Reading a nanobody interface, one replacement at a time

The surface this nanobody covers runs from the side of a helix, through a loop rich in arginine, to a short strand and a nearby pair of glutamates. It belongs to a bacterial DUF559 domain-containing protein. Every structure here is a model, and every effect on binding comes from a calculation, not an experiment.

Target sequence: MKSELERRFLQHLYETGRRLPDQAQPLLPDYPARPDFYYEEARACVFCDGPVHDQPEVRAEDDRVRGDLRDLGYRMIVIRYDQDLEEQTQKYADVFG

Starting nanobody: QVQLQESGGGLVQAGGSLRLSCAASGTTFRIIAMGWYRQAPGKEREFVAAISRRGLTLYADSVKGRFTISRDNAKNTVYLQMNSLKPEDTAVYYCAVTVEDDDDGNIYRYWGQGTQVTVSS

Co-folded model of the target and the binder:
């Protein structure tokens, strides 16, 4: 079962007429990580961060993984539970539409 | 322009099943999402299910586990398999397709005319 934030994110994208991701939790070819969603054309990884991602040990692991992905040329998009979905998705119209 | 042709609605007893179809056709466009909404008399239209171009699915909580959305990319057709139907599922079901226009790069939403689903007790 996907997290509630992931569900809200996908439904918001569809209801506002934006692009849905190509894949959910794909195994990337060049790094042992699974972003929550992936857009093939933009080479963009999306992470939906609920409250657990505010914990220091989780943040440290996030920083390491997302830094590694960035070094490999992936675009990193973080969607947070505590911010407005439309405001967050508007920032990345080149990816989401 | 995009034309949508819906089919598969009808009358069914509670506990029964129906399969809705919606075929998209038209000039040059790329379908980026397909889905279904429904509207019961006197209520606002509500989201039911959607599917991305690569098959990622999304469901409303009220239908999760009972409805399955799928698509056939070769036919530009989306399906909604509705199982374990309840009287509360009675509504006009609308196909909604999001496309990217090859000519201007803009994203547009198209709606079908709707198909009636009636679930009797």
């Amino acid at each position: 079962m996907k997290s509630e934030l992931e569900r809200r994110f996908l439904q918001h994208l569809y209801e506002t007429g934006r692009r849905l991701p190509d894949q959910a939790q794909p195994l990337l070819p060049d790094y042992p990580a699974r972003p929550d969603f992936y857009y093939e054309e933009a080479r963009a990884c999306v992470f939906c961060d609920g409250p657990v991602h505010d914990q220091p040990e989780v943040r440290a692991e996030d920083d390491r993984v997302r830094g590694d992905l960035r070094d490999l040329g992936y675009r990193m998009i973080v969607i947070r539970y505590d911010q407005d979905l439309e405001e967050q998705t508007q920032k990345y119209a080149d990816v989401f539409g | 322009q995009v034309q949508l042709q819906e089919s598969g609605g009808g009358l069914v007893q509670a506990g029964g099943s129906l399969r809705l179809s919606c075929a998209a056709s038209g000039t040059t466009f790329r379908i980026i999402a397909m889905g279904w909404y429904r509207q019961a008399p006197g209520k606002e239209r509500e989201f039911v299910a959607a599917i991305s171009r690569r098959g990622l699915t999304l469901y409303a909580d009220s239908v999760k586990g009972r409805f399955t959305i799928s698509r056939d990319n070769a036919k530009n057709t989306v399906y909604l398999q509705m199982n374990s139907l309840k009287p509360e599922d009675t509504a006009v079901y609308y196909c909604a397709v999001t496309v990217e226009d090859d000519d201007d790069g803009n994203i547009y939403r198209y709606w079908g005319q709707g198909t009636q689903v009636t679930v009797s007790s």

Residues are numbered sequentially along each chain, not by an antibody scheme. The nanobody's three binding loops are CDR1, CDR2 and CDR3. Each round changes the parent, meaning the best design so far, and is judged against it.

In the first round, what do S52G and D102R do together? S52 in CDR2 rests against target L20 and hydrogen bonds to the backbone of target P21, while D102 in CDR3 has no lasting contact.

Prediction: binding improves greatly, and this variant becomes the parent. G52 only grazes L20 and R102 finds no steady partner, but binder L56 now also reaches target Q23 and A24. Removing the serine side chain may let CDR2 settle closer, though neither replacement is tested alone.

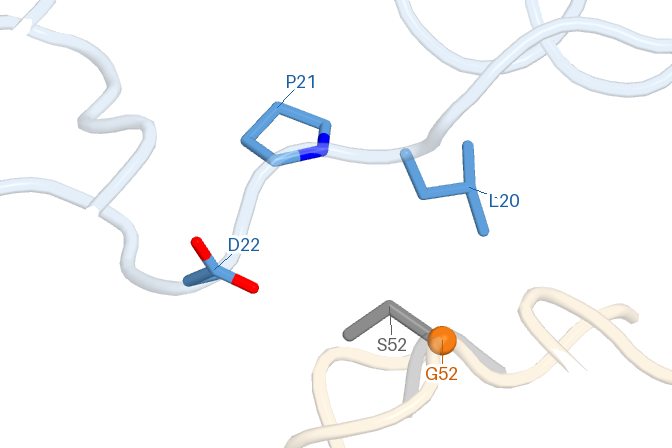
S52G beside target L20, P21 and D22, with the old side chain gray, the new one orange and target residues blue. Here and below, any dashes link polar atoms that lie close in one sampled model; some don't hold up in repeat predictions, and the text doesn't count them.

What happens with G35L and A96L? G35 in CDR1 and A96 in CDR3 each hydrogen bond through their backbone to Y14 on the target helix.

Prediction: the pair is very harmful, and no reliable complex emerges. Two leucines probably fill the space that the tyrosine needs to reach those backbones.

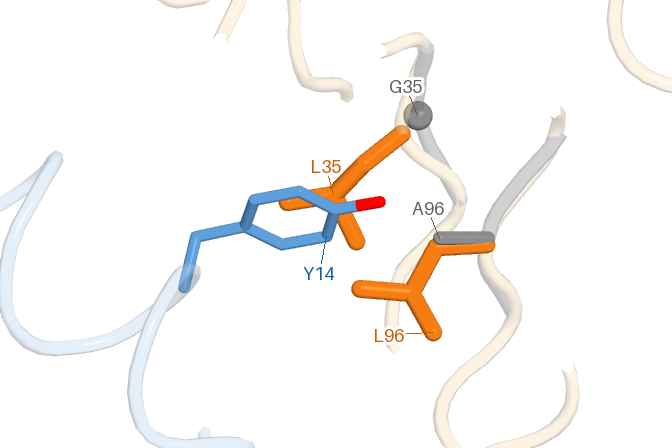
G35L and A96L near target Y14, with parent and variant superimposed.

How about Y59N, in CDR2, where the tyrosine makes no steady contact with the target?

Prediction: it is harmless but brings no gain, so the parent stays. N59 has no regular partner either, which suggests that the position contributes little directly.

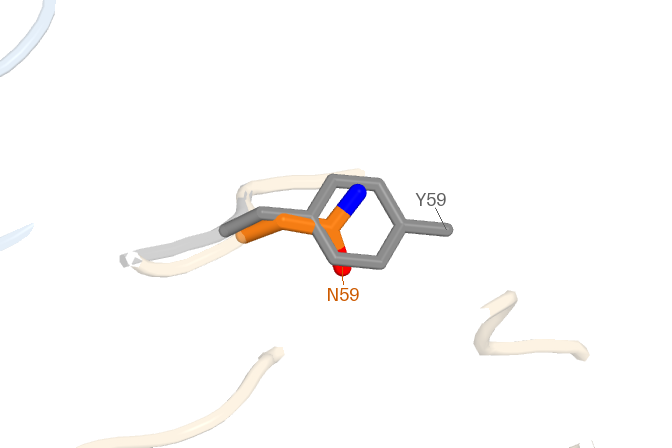
Y59N, with no target residue close enough to draw.

What follows from R109Y? R109 in CDR3 lies against target Y14 and hydrogen bonds to its backbone.

Prediction: binding is severely impaired, and the model cannot place the nanobody with confidence. A broad, rigid ring may not fit beside the end of the helix where a flexible arginine does.

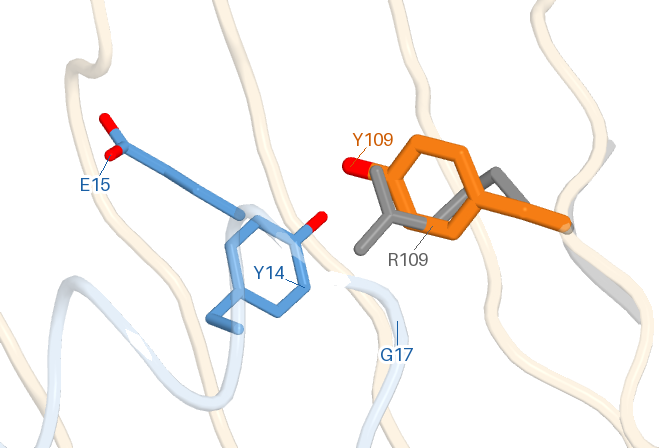
R109Y near target Y14, E15 and G17, with parent and variant superimposed.

Consider I107V in CDR3, where the isoleucine leans on G97, the target's last residue. What does one carbon fewer do?

Prediction: the replacement is harmful and is dropped. V107 merely brushes target G17 and R19, so it seems too short to fill this spot.

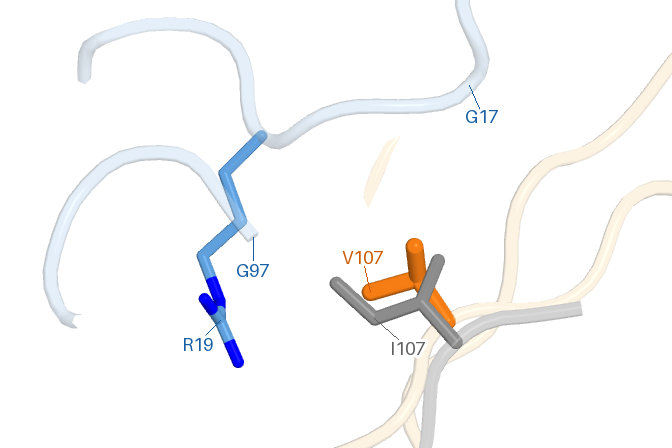
I107V with target G17, R19 and G97.

And G35V on its own, at the glycine whose backbone bonds to target Y14?

Prediction: binding suffers badly, with no dependable pose. This time position 35 alone is responsible, and the likely reason is that even valine intrudes on the tyrosine's space.

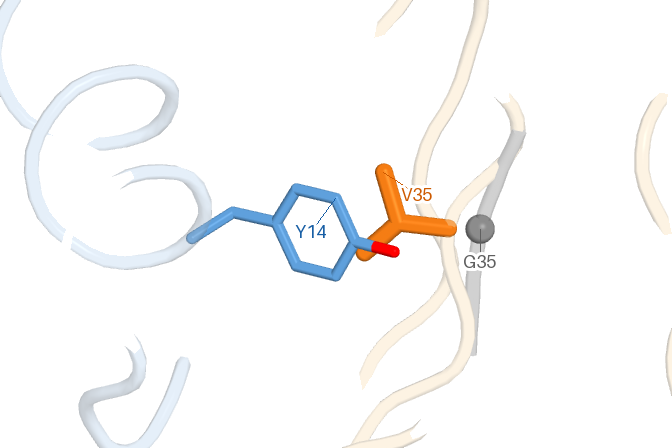
G35V near target Y14, with parent and variant superimposed.

What about I107L, which keeps the size of the side chain touching target G97 but moves its branch point?

Prediction: it is helpful, and L107 joins the parent. The leucine sits against target R18 and R19. Arginine has a hydrocarbon stem beneath its charged tip, and branching farther from the backbone probably lets leucine reach this stretch better than isoleucine or valine does.

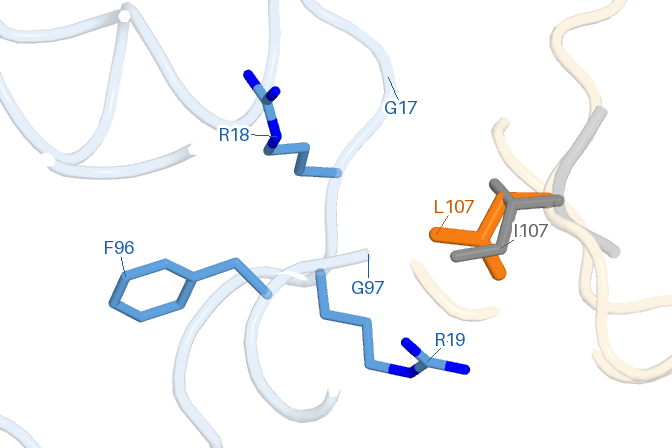
I107L with target G17, R18, R19, F96 and G97.

What comes of combining Y59N with R109S? Y59 now just grazes target R7, and R109 still touches target Y14 and bonds to its backbone.

Prediction: binding improves, and both are carried forward. N59 likewise grazes R7, S109 lightly touches target G17, and framework residue D61 gains a salt bridge to R7. Since Y59N made no difference in an earlier parent, R109S is the likelier contributor, although it is never tested alone. The arginine's hydrogen bond appears dispensable, which fits bulk being the trouble with tyrosine.

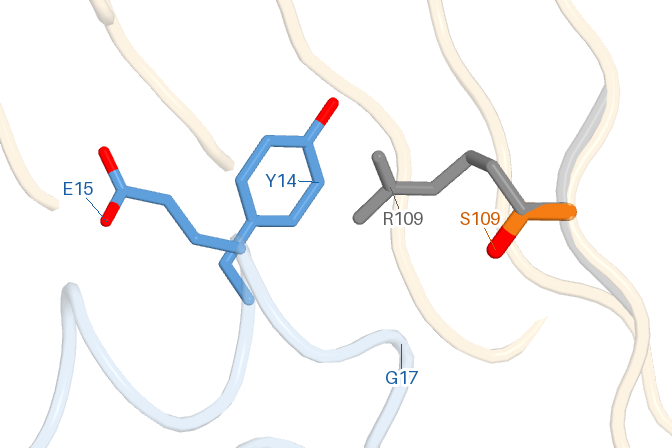
R109S with target Y14, E15 and G17.

Now take T98E and L107D, both in CDR3. T98 rests on target G17, and L107 on target R18 and R19. How do two acids fare there?

Prediction: they are strongly harmful, leaving no trustworthy pose. Acids near arginines look attractive, but burying a carboxylate costs its water shell, and aspartate gives up leucine's nonpolar surface. Either replacement could be at fault.

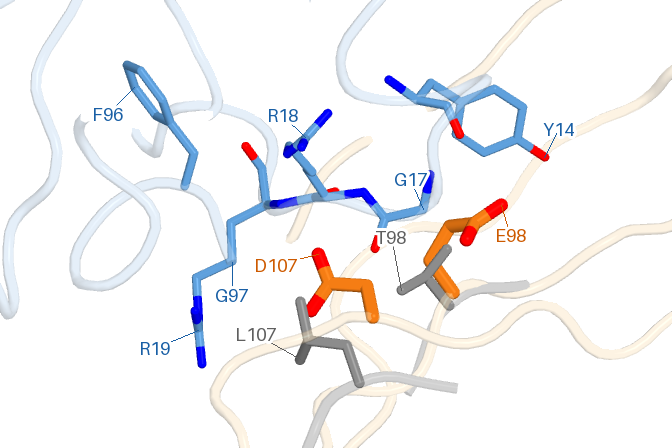
L107D and T98E near target Y14, G17, R18, R19 and G97, with parent and variant superimposed.

What of I32D with L107E? I32 in CDR1 lies against target R19, which L107 also touches along with R18.

Prediction: binding is greatly impaired. E107 does form a salt bridge to R19 and touches target G97, but D32 scarcely meets R19 and the nanobody shifts. Binder R53 loses its bridge to target E40, and binder L56 leaves target F37. One new ion pair apparently cannot repay the loss of two nonpolar side chains around this arginine.

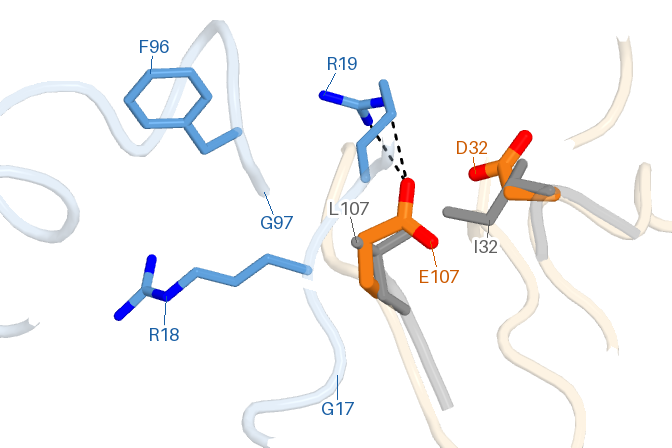
L107E and I32D with target G17, R18, R19, F96 and G97.

What does L56K do? L56 in CDR2 nestles among target L10, P21, Q23, A24 and F37.

Prediction: it is very harmful, and no convincing complex forms in the model. This pocket is mostly hydrophobic, so lysine would probably bury a charge with nothing to balance it.

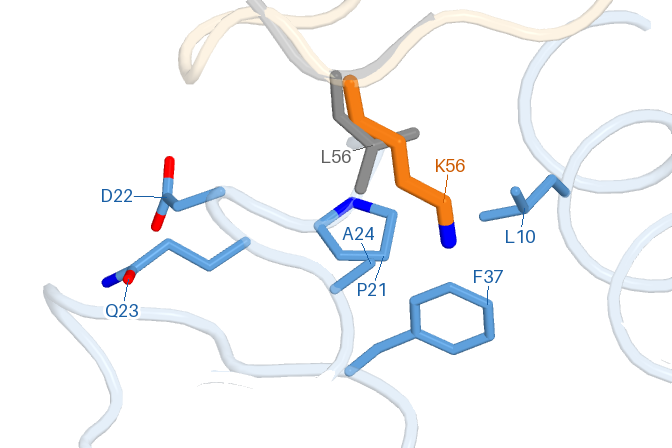
L56K near target L10, P21, Q23, A24 and F37, with parent and variant superimposed.

How does D104T fare, at a CDR3 position with no lasting target contact?

Prediction: binding is essentially unchanged, and the parent is kept. T104 also stays clear of the target. Elsewhere, binder R102 gains a salt bridge to target E41 and binder G105 a backbone hydrogen bond to target R19, while binder A33 loses touch with target L20. New contacts need not add up to a better design.

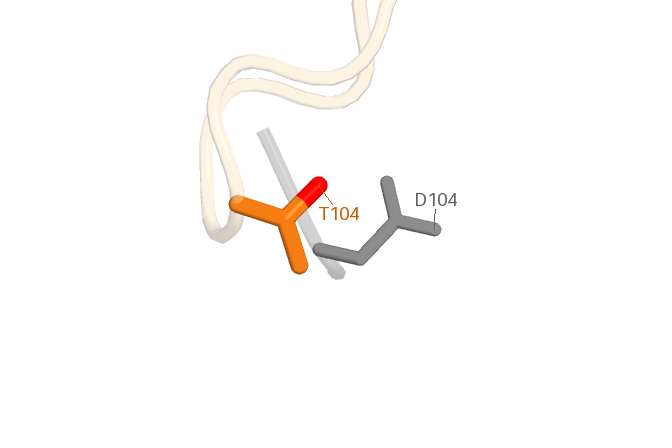
D104T, with no target residue within drawing range.

Suppose E100D accompanies L107Y. E100 in CDR3 forms a salt bridge with target R19, and L107 covers R18 and R19. What is the result?

Prediction: the pair badly impairs binding, and the pose becomes uncertain. Aspartate may fall short of the arginine, tyrosine may be too large for the leucine's place, or both.

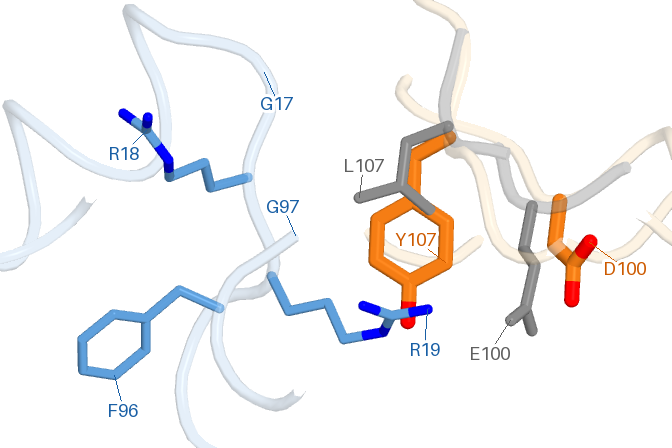
L107Y and E100D near target G17, R18, R19, F96 and G97, with parent and variant superimposed.

What happens with L58Q, where the CDR2 leucine lies against L10 and Q11 of the target helix?

Prediction: the effect is strongly harmful. The nanobody adopts a different pose, with Q58 against target D30 and Y31. A polar amide probably makes a poor cover for L10, and the new contacts reflect a relocated binder, not an enriched interface.

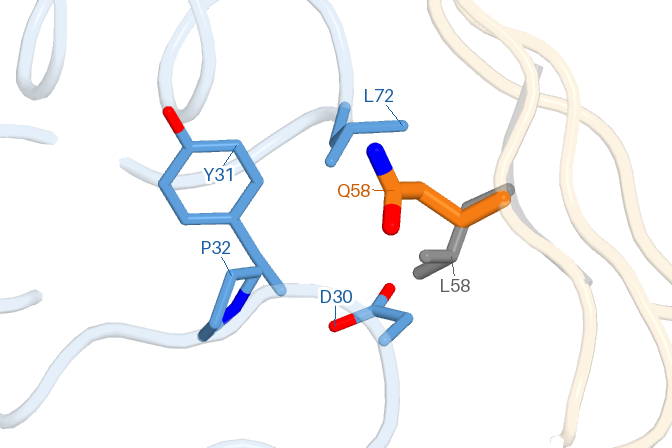
L58Q with target D30, Y31, P32 and L72, the two binders superimposed.

And M34Y together with G35W? In CDR1, M34 has only a glancing contact with target Y14, while G35 offers it a backbone hydrogen bond.

Prediction: binding is heavily impaired. The nanobody docks differently, with Y34 lacking a steady partner and W35 skimming target R43, L72 and Y74. The roles are not separated, but the result agrees with the valine and leucine variants: position 35 seems to have no room to spare.

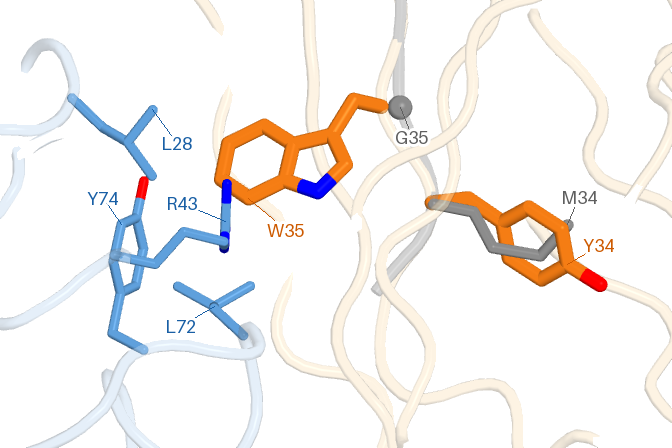
G35W and M34Y with target L28, R43, L72 and Y74, the two binders superimposed.

What does L56Y bring to the pocket where leucine meets target L10, P21, Q23, A24 and F37?

Prediction: it is highly harmful, with no well-defined pose. Tyrosine is largely nonpolar, but its ring and hydroxyl are probably more than the pocket can hold. With the lysine result, this suggests that both size and polarity matter.

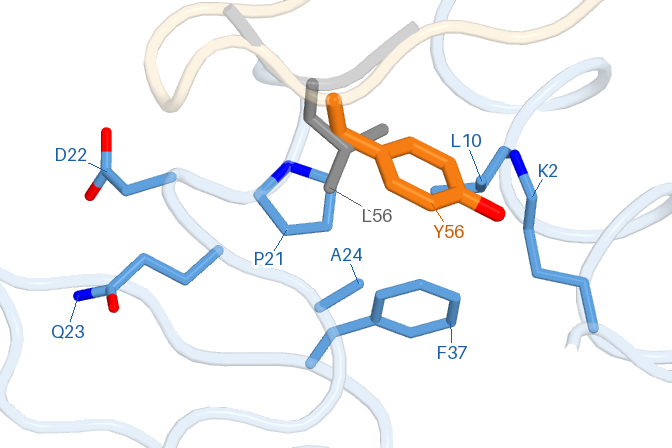
L56Y near target L10, P21, Q23, A24 and F37, with parent and variant superimposed.

How do I32Y and L56I perform together? I32 rests on target R19, and L56 occupies the same pocket as before.

Prediction: they impair binding and are not kept. Y32 stays on R19 and adds a hydrogen bond to target E41, and binder L107 picks up target G97. I56 keeps the pocket contacts except Q23. Isoleucine may fit less well than leucine, but these contacts do not clearly explain the decline or assign it to one replacement.

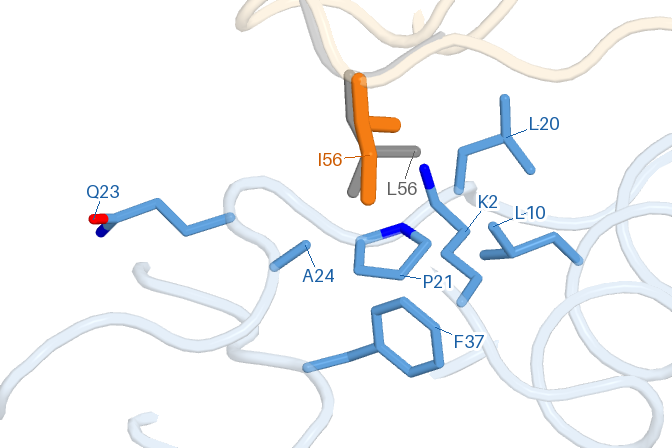
L56I with target L10, L20, P21, Q23, A24 and F37.

What is the effect of R54T? R54 in CDR2 lies against target D22 and E40 and forms a salt bridge with E40.

Prediction: it is very harmful. T54 has no steady contact, the pose shifts, and neighbouring R53 loses its bridge to target E41. This acidic patch appears to need the reach and positive charge that threonine lacks.

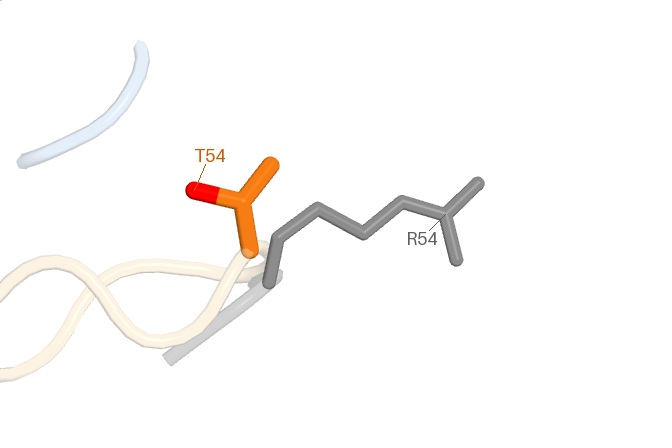
R54T, with the two binders superimposed and no target residue near enough to draw.

The best design overall is the parent from round eight, carrying S52G, Y59N, D102R, I107L and R109S. It is predicted to bind far better than the starting nanobody, and its interface is modelled with confidence.

Final nanobody: QVQLQESGGGLVQAGGSLRLSCAASGTTFRIIAMGWYRQAPGKEREFVAAIGRRGLTLNADSVKGRFTISRDNAKNTVYLQMNSLKPEDTAVYYCAVTVEDRDDGNLYSYWGQGTQVTVSS

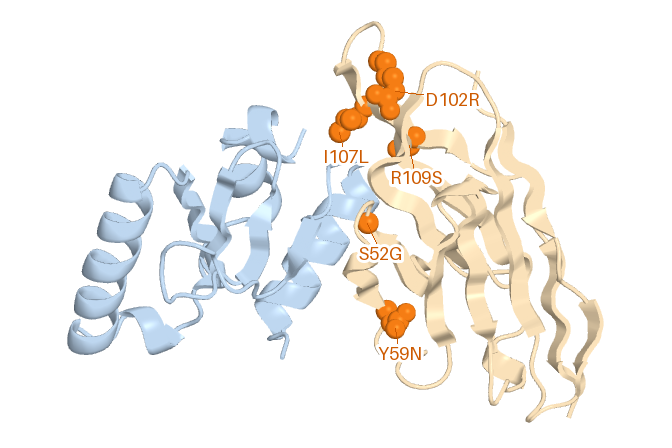
The whole final complex, with the target pale blue, the binder pale orange and the side chains that differ from the start as orange spheres.

What, then, does this target want from a binder? The predictions favor room for target Y14, which bonds to the backbones of binder G35 and A96 and is surrounded by A33, Y37, F47 and A50. Position 35 does best as glycine. They also favor leucine at three binder positions: 56 in the pocket by target P21 and F37, 58 on the helix at target L10 and Q11, and 107 against target R18 and R19.

Charge is favored around these nonpolar contacts. Binder R30, R53 and R54 meet the acidic patch of target D22, E40 and E41, with R54 directly shown to matter in the predictions. Binder E100 pairs with target R19, and D61 with target R7. Small residues at 52 and 109 belong to improved designs, though each arrives with a second replacement, while the changes at 59 and 104 matter little alone.

The predictions argue against added bulk at 35, tyrosine at 56 or 109, lysine at 56, glutamine at 58, and shortening the side chain at 54 or 107. They also discourage trading the nonpolar cover of target R19 for acids, however inviting its charge looks.